The target was a DUF1330 domain-containing protein from Bacteroidota, and the sequence used may represent a single domain of it. The binder was a nanobody, which met a largely helical site where methionines and other nonpolar residues lay among charged side chains.

Target sequence: MAITLMVSIKVEDFAKWKAAFDAAASMREKMGIKILGIFQEVVDERSVSLISEYPSLEVAKAILASPEWEAAQQKAGVIGGFQVTYFNKVQ

Starting nanobody: QVQLAESGGGLVQPGGSLRLSCSASGGTVRLFNMGWYRQAPGKQRELVASILLVGDGKTNYADSVKGRFTISRDNVEKRVYLEMNNLKPEDTAVYYCNAVALFSEYWGQGTQVTVSS

This is the structural model for those sequences.
Amino acid sequence: MAITLMVSIKVEDFAKWKAAFDAAASMREKMGIKILGIFQEVVDERSVSLISEYPSLEVAKAILASPEWEAAQQKAGVIGGFQVTYFNKVQ
Amino acid sequence: QVQLAESGGGLVQPGGSLRLSCSASGGTVRLFNMGWYRQAPGKQRELVASILLVGDGKTNYADSVKGRFTISRDNVEKRVYLEMNNLKPEDTAVYYCNAVALFSEYWGQGTQVTVSS
């Protein structure tokens, strides 16, 4: 059952982070991940939130727990603020 | 390093069947997706079929093989299979096993499938 995630992060530089994010598009597609929206905080462009759909909670947890995912966040310049919320879509 | 080993290619008549097998070994990285791509002479490599290795194992197929090819996985032996039925001359290609980890991708050496009278 598909699951919706909201991931909120702080990045050192948005353009650097966005380039790394875009470079991973084919990998997200192969894993069944859909990006529903990417948002910047109205005042601080370095505060970024993503809403995405994963094929299941199991897939989401496996990805977020992987050392490779953590290493990619550091390389992309994620410097803090990391929060993840899992949602069931009701409408 | 993850290593992929393919088997099951060969020569078959139109309308025939083949079963490709791919096993993954080595490395400690978790694989999330495995599948098969093919490349005919003078053409670009194209997806044939893929399957997620996590969750319920969602599949994806190229339109040209839907209803004829079936991908499956064997988690115990860490293998994926491609059952190819009702083969046609246009299915002639080198078939490559592919495996996807979170930020890395692995390829087999390829196995030739030839569909000819």
């Amino acid at each position: 059952m598909a699951i919706t995630l909201m991931v909120s992060i702080k990045v050192e530089d948005f353009a650097k982070w966005k380039a790394a994010f875009d470079a991973a598009a084919s990998m997200r597609e192969k894993m069944g991940i859909k990006i529903l929206g990417i948002f910047q905080e109205v005042v601080d462009e370095r505060s970024v939130s993503l809403i995405s759909e994963y094929p299941s909670l199991e897939v989401a947890k496996a990805i977020l727990a992987s050392p490779e995912w953590e290493a990619a966040q550091q390389k992309a310049g994620v410097i803090g603020g990391f929060q993840v919320t899992y949602f069931n879509k009701v409408q | 390093q993850v290593q992929l080993a393919e088997s099951g290619g060969g020569l078959v008549q139109p309308g025939g069947s083949l079963r490709l097998s791919c096993s993954a070994s080595g490395g400690t990285v978790r694989l999330f997706n495995m599948g098969w791509y093919r490349q005919a002479p003078g053409k670009q490599r194209e997806l044939v079929a893929s399957i997620l290795l996590v969750g319920d194992g969602k599949t994806n197929y190229a339109d040209s093989v839907k209803g004829r090819f079936t991908i499956s996985r064997d988690n115990v032996e860490k293998r994926v299979y491609l059952e190819m039925n009702n083969l046609k001359p246009e299915d002639t290609a080198v078939y490559y096993c592919n495996a996807v980890a979170l930020f890395s991708e692995y390829w087999g050496q390829g196995t030739q499938v030839t569909v000819s009278s």

All structures and binding outcomes described here were computed, and none was measured. Residues are numbered sequentially along each chain, not by an antibody convention, and belong to the binder unless assigned to the target. Each variant was built on, and compared with, the best design up to that point, called the baseline.

## Variant 1

Phe32 in CDR1 lay against target Met31, Ala62 and Ile63, while Asn33 hydrogen-bonded to the backbone of target Lys30. In CDR3, Val100 contacted that lysine and Ala101 grazed target Met27 and Met31. Consider Phe32 to Gln, Asn33 to Phe, Val100 to Trp and Ala101 to Arg, which together greatly worsened predicted binding. No reliable pose emerged. Added polarity and bulk near the methionines may have contributed.

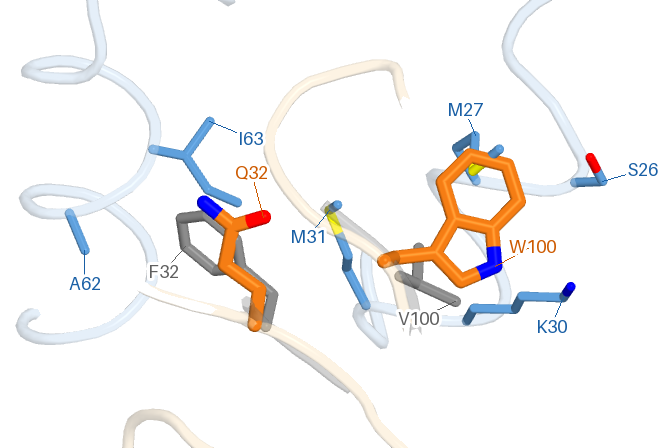
Phe32 to Gln and Val100 to Trp, laid onto the earlier pose near target Lys30, Met31 and Ile63, with old side chains gray, new ones orange and target residues blue. These views use one predicted model apiece and draw its polar contacts as dashes; the text follows the consensus of the predictions, so the two can differ.

## Variant 2

Val54 in CDR2 rested on target Glu58 and Val59, and Val100 on target Lys30. Applied to the baseline, Val54 to Asn and Val100 to Gln strongly disfavored modelled binding. The complex could not be placed with confidence, perhaps because amides replaced two nonpolar contacts.

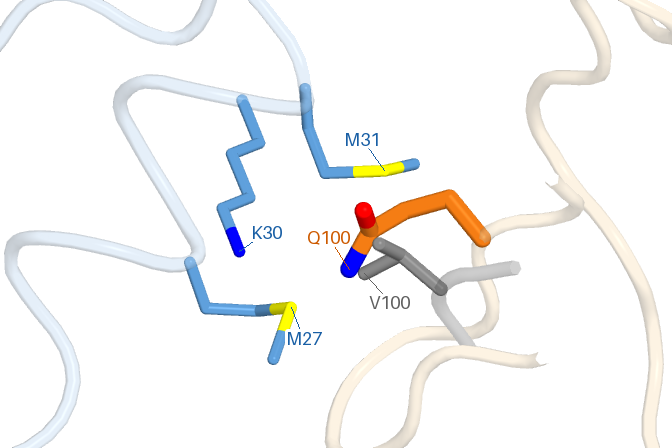
Val100 to Gln, with target Met27, Lys30 and Met31.

## Variant 3

Leu52 contacted target Met31 and Pro55, beside the contact made by Val54. Gly55 skimmed target Ser56 and Glu58, and Ala101 the two methionines. The change of Leu52 to Tyr, Val54 to Ile, Gly55 to Ile and Ala101 to Val seemed to hurt predicted binding. The pose was uncertain, and since every edit added bulk, crowding was a plausible cause.

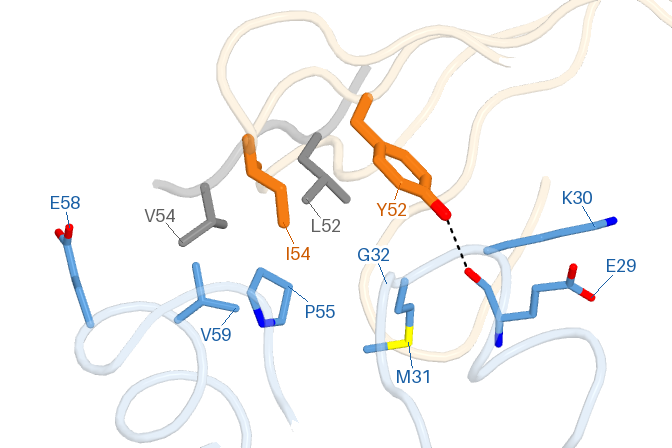
Leu52 to Tyr and Val54 to Ile, with target Met31, Pro55 and Val59.

## Variant 4

Phe103 in CDR3 leaned on target Glu68 and Ala72, while Ser104 brushed target Met27. Consider Phe103 to Tyr and Ser104 to Glu, which improved predicted binding and were carried forward. Tyr103 kept both contacts and added target Ala24 and Trp69, whereas Glu104 remained marginal. The ring's broader contact offered a likely reason, although neither edit was isolated.

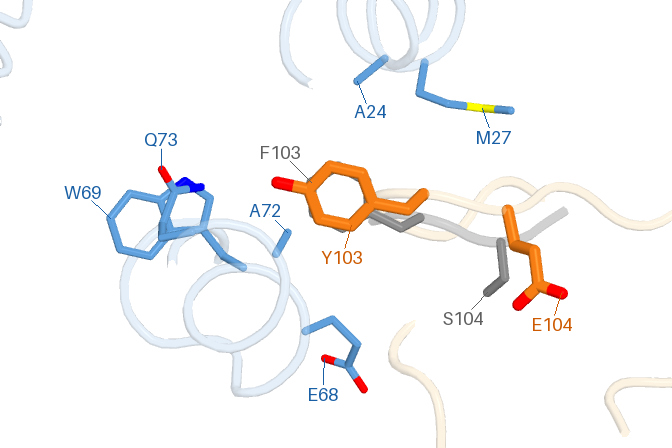
Phe103 to Tyr and Ser104 to Glu, with target Ala24, Glu68, Trp69 and Ala72.

## Variant 5

Phe32 and Asn33 held their original contacts, Val54 touched target Val59, and Tyr103 spanned target Ala24, Glu68, Trp69 and Ala72. Applied together, Phe32 to Trp, Asn33 to Gln, Val54 to Met and Tyr103 to Gln sharply reduced predicted binding. With no dependable pose, the loss of the ring at 103 could not be separated from the enlargements elsewhere.

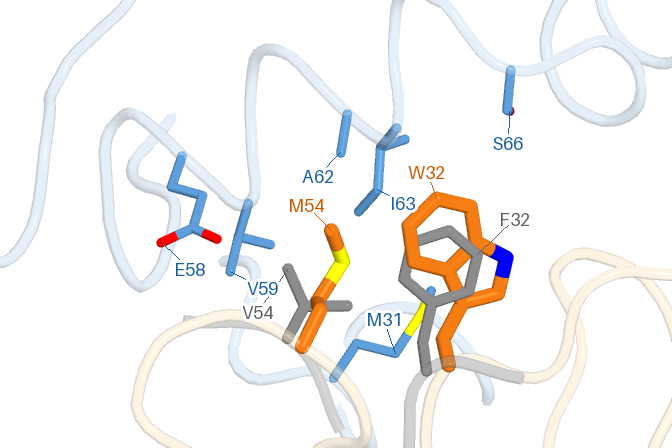
Phe32 to Trp and Val54 to Met, with target Met31, Val59 and Ile63.

## Variant 6

Gly55 grazed target Glu58, and Leu102 sat among target Met31, Ile63, Glu68 and Trp69. The change of Gly55 to Ser and Leu102 to Phe appeared to hurt modelled binding. The pose shifted, and Phe102 traded target Met31 and Trp69 for Ala62 and Ser66. Arg30 gained a salt bridge to target Glu58, but Leu52 lost its original partners. The rigid ring probably fitted the leucine's place poorly.

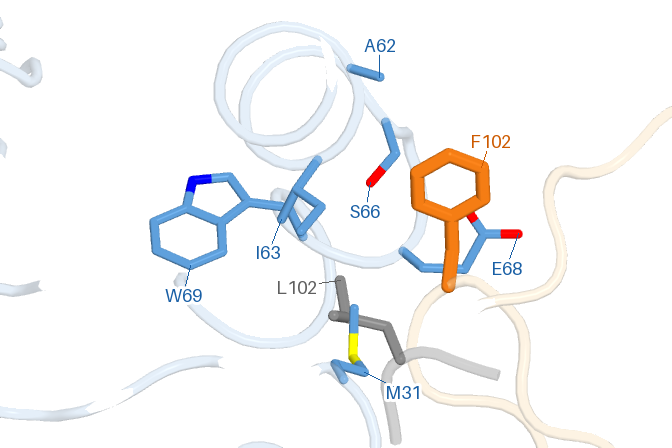
Leu102 to Phe, with target Met31, Ile63, Ser66 and Trp69.

## Variant 7

Thr28 lightly touched target Glu68, while Phe32, Asn33 and Leu102 engaged the surface around target Lys30, Met31 and Ile63. Consider Thr28 to Lys, Phe32 to Tyr, Asn33 to Tyr and Leu102 to Val, which worsened predicted binding. Lys28 stayed peripheral, Tyr32 hydrogen-bonded to target Ser66, and Tyr33 lay against target Lys30. Val102 retained only target Trp69, suggesting that it was too short.

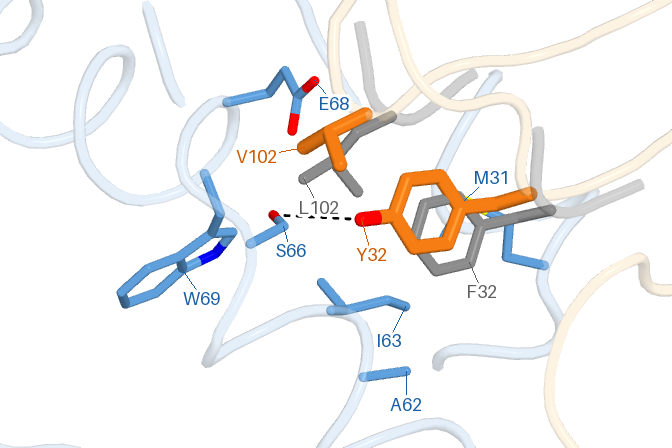
Leu102 to Val and Phe32 to Tyr, with target Met31, Ser66 and Trp69.

## Variant 8

Asn33 still hydrogen-bonded to the backbone of target Lys30. Applied alone, Asn33 to Tyr was roughly neutral for predicted binding and was not retained. The ring settled against the lysine and Val54 gained target Ala62, but Val100 lost the lysine and Leu102 lost target Met31. The gains and losses apparently cancelled.

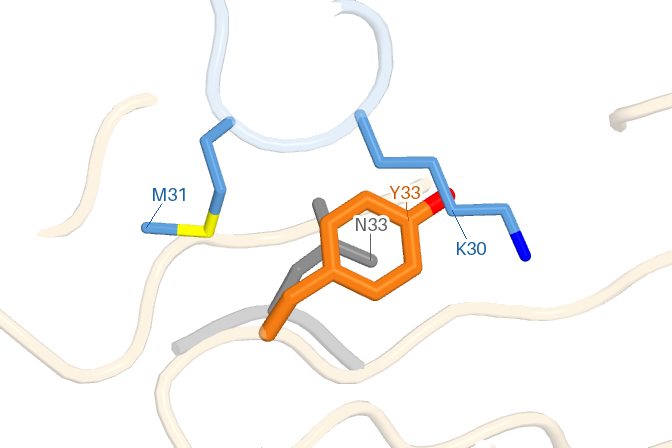
Asn33 to Tyr, with target Lys30 and Met31.

## Variant 9

Gly55 had only glancing contact with target Glu58, as did Ala101 with target Met27 and Met31. The change of Gly55 to Asp and Ala101 to Trp seemed to hurt predicted binding severely. No trustworthy pose remained. Repulsion from the glutamate or crowding by the indole could have been responsible.

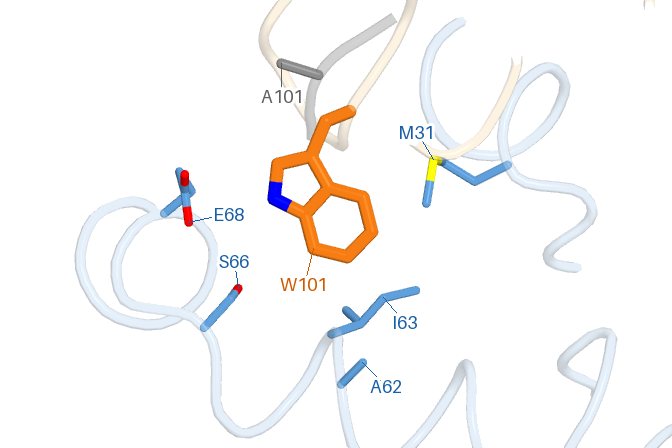
Ala101 to Trp, with target Met31, Ile63 and Glu68.

## Variant 10

Val29 contacted target Glu68, Phe32 target Met31, Ala62 and Ile63, Asn33 target Lys30, and Val54 target Val59. Consider Val29 to Arg, Phe32 to Tyr, Asn33 to Tyr and Val54 to Gly, which greatly improved predicted binding and all entered the baseline.

Arg29 formed a salt bridge with target Glu68, and Arg30 formed another with target Glu58. Tyr32 covered target Met31, Val59 and Ile63, Tyr33 rested on target Lys30, and Val100 gained target Met31. Removing the side chain at 54 may have let the binder settle into these complementary contacts, but no single edit could be credited.

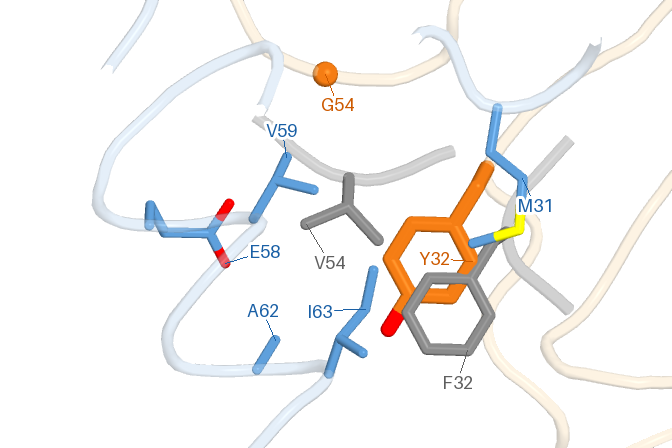
Phe32 to Tyr and Val54 to Gly, with target Met31, Glu58, Val59 and Ile63.

## Variant 11

Arg29 paired with target Glu68, and Glu105 with target Lys30. Applied to the baseline, Arg29 to Ile and Glu105 to Asn strongly disfavored predicted binding. The pose became unreliable, plausibly because two salt bridges were removed at once.

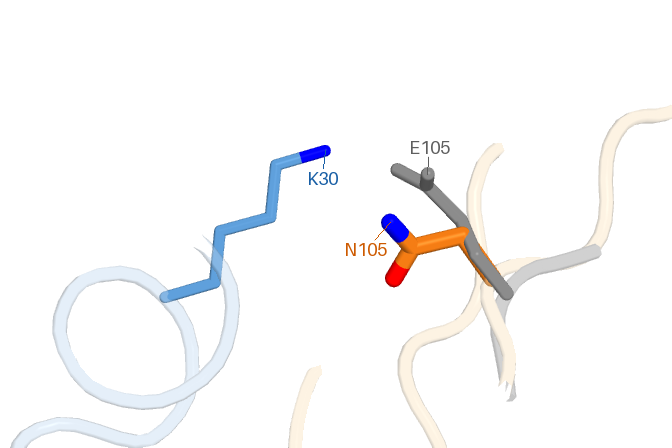
Glu105 to Asn, laid onto the earlier pose beside target Lys30.

## Variant 12

Arg29 bridged to target Glu68, Asn98 hydrogen-bonded to target Lys30, Ala101 skimmed target Met27, and Leu102 reached target Trp69 and its neighbors. The change of Arg29, Asn98 and Ala101 to Ser, with Leu102 to Ile, appeared to hurt modelled binding badly. The salt bridge and hydrogen bond vanished, Ile102 missed the tryptophan, and Leu52 lost its contacts. These losses probably compounded one another.

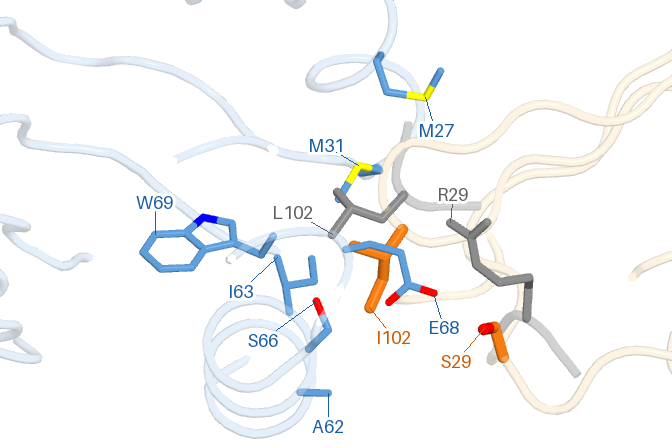
Leu102 to Ile and Arg29 to Ser, with target Met31, Ile63, Glu68 and Trp69.

## Variant 13

Arg29 engaged target Glu68, and Tyr33 lay along target Lys30. Consider Arg29 to Val and Tyr33 to Glu, which greatly worsened predicted binding. No credible pose was obtained, and either the lost charge pair or the lost ring might have been the cause.

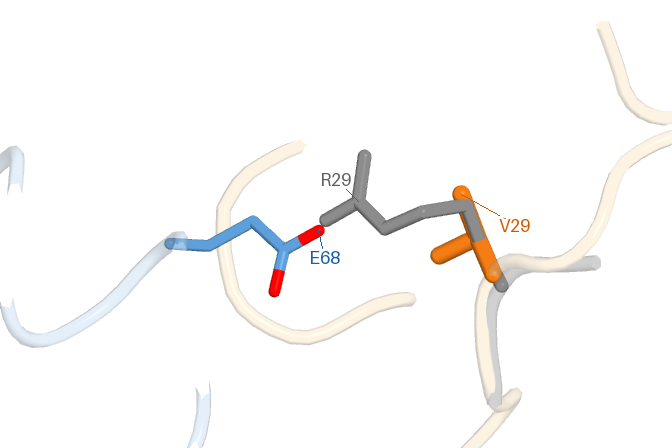
Arg29 to Val, laid onto the earlier pose beside target Glu68.

## Variant 14

Gly55 brushed target Pro55, Ser56 and Val59, while Glu104 had no stable partner. Applied together, Gly55 to Val and Glu104 to Asp markedly weakened predicted binding. Neither new residue made a lasting contact, and Leu52 lost target Gly32. The contacts explained little, though CDR2 may have needed glycine's backbone flexibility.

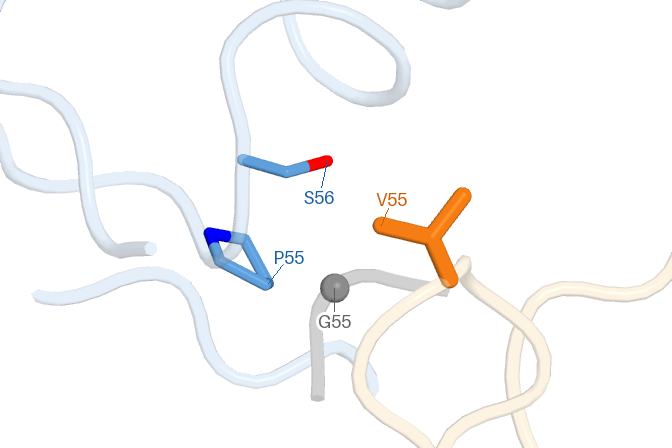
Gly55 to Val, with target Pro55 and Ser56.

## Variant 15

Tyr33 rested against target Lys30. The Tyr33 to Glu change, made alone, seemed to hurt predicted binding severely. The binder adopted a different pose, in which Glu33 had no consistent contact. An acid here evidently failed to pair with the lysine, whose nonpolar stem may have suited a ring better. This edit could also have accounted for variant 13.

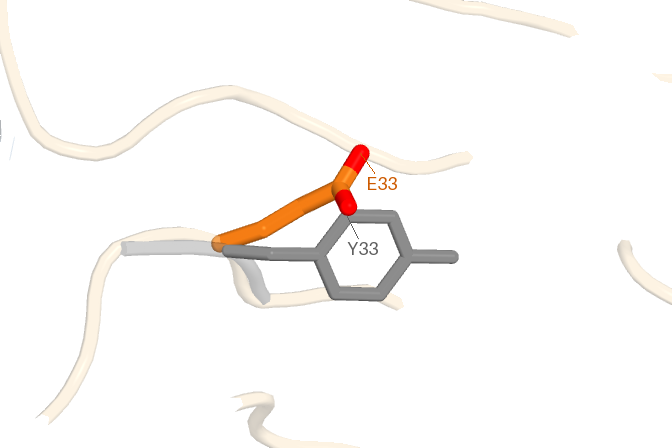
Tyr33 to Glu, with the old binder laid onto the new pose and no target residue close enough to be drawn.

## Variant 16

Arg29 and Glu105 held their salt bridges, Tyr103 contacted target Met27, Glu68 and Ala72, and Glu104 had no partner. Consider Arg29 to Val, Tyr103 to Phe, Glu104 to Ser and Glu105 to Asp, which left predicted binding about the same and were not retained. Phe103 kept the ring's contacts and Asp105 still paired with target Lys30, although framework Tyr37 lost its hydrogen bond to that lysine. The bridge from Arg29 was therefore either dispensable or offset by another edit.

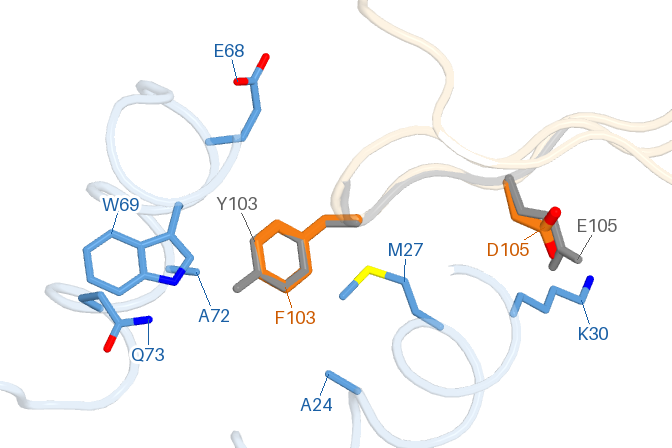
Tyr103 to Phe and Glu105 to Asp, with target Met27, Lys30, Glu68 and Ala72.

## Variant 17

Arg29 met target Glu68, Tyr32 covered target Met31, Val59 and Ile63, and Tyr33 met target Lys30. The binder's Lys58 made no steady contact. Applied to the baseline, Arg29 to Val, Tyr32 to Phe, Tyr33 to Leu and Lys58 to Glu strongly disfavored modelled binding. The pose was unresolved, possibly because three CDR1 contacts changed together.

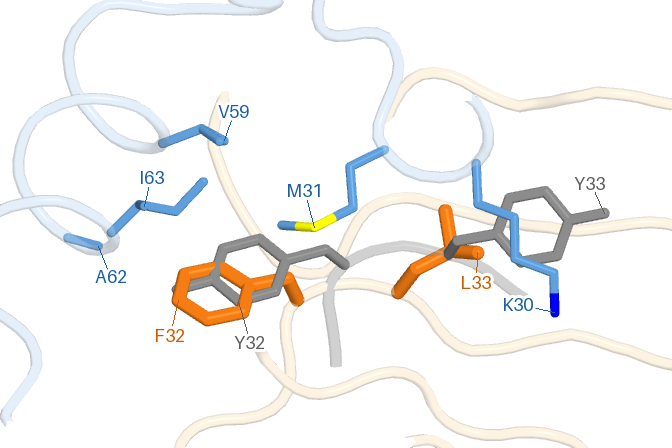
Tyr32 to Phe and Tyr33 to Leu, with target Lys30, Met31 and Ile63.

## Variant 18

Glu104 had no persistent contact with the target. The Glu104 to Ser change seemed to help predicted binding and was carried forward, restoring the starting residue. Ser104 had no partner either, so contacts did not explain the gain. The same edit may have masked a cost in variant 16.

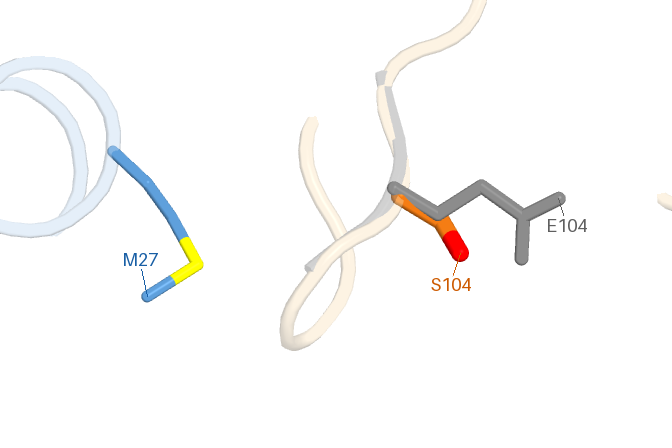
Glu104 to Ser, with target Met27.

## Variant 19

Tyr32 lay across target Met31, Val59 and Ile63. Consider Tyr32 to Trp, which greatly worsened predicted binding. The indole kept these partners and added target Ala62, but Arg29 lost its close packing with target Glu68, and Leu52 lost target Gly32. The larger ring probably disturbed the fit of its neighbors.

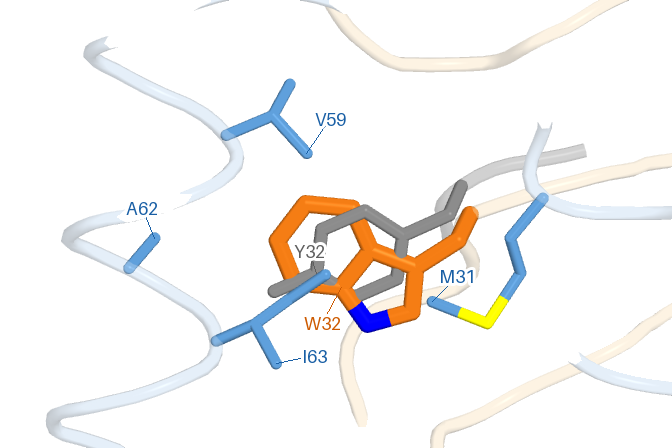
Tyr32 to Trp, with target Met31, Val59, Ala62 and Ile63.

## The final design

Variant 18 was the best design overall, with a confidently modelled interface and far better predicted binding than the start. It carried Val29 to Arg, Phe32 to Tyr, Asn33 to Tyr, Val54 to Gly and Phe103 to Tyr.

Final nanobody: QVQLAESGGGLVQPGGSLRLSCSASGGTRRLYYMGWYRQAPGKQRELVASILLGGDGKTNYADSVKGRFTISRDNVEKRVYLEMNNLKPEDTAVYYCNAVALYSEYWGQGTQVTVSS

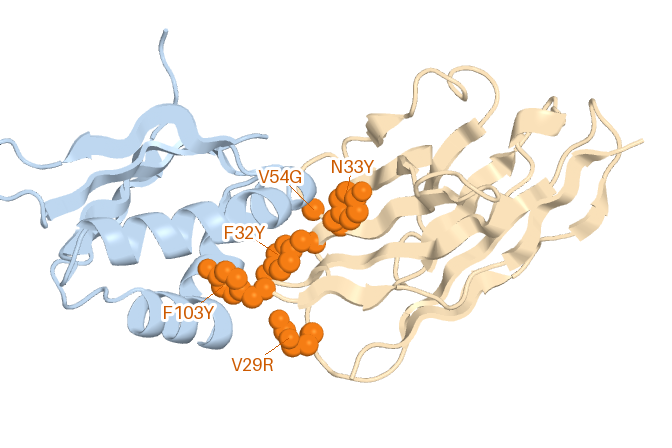
The final complex, with the target pale blue, the binder pale orange and side chains that differ from the start as orange spheres.

The predictions favored nonpolar contacts of moderate size around target Met31, supplied by Tyr32, Leu52, Val100 and Leu102, with a tyrosine or phenylalanine at 103 against target Met27, Glu68 and Ala72. Target Lys30 was best served by a ring at 33, hydrogen bonds from Tyr37 and Asn98, and an acid at 105. Arg29 and Arg30 complemented target Glu68 and Glu58, although the need for Arg29 remained uncertain.

The clearest choices to avoid, each tested alone, were tryptophan at 32 and glutamate at 33 or, less severely, at 104. Every variant that replaced Gly55, Ala101 or Leu102 also fared worse, though always alongside other edits. The predictions thus favored keeping leucine at 102 and small residues at 54, 55 and 101.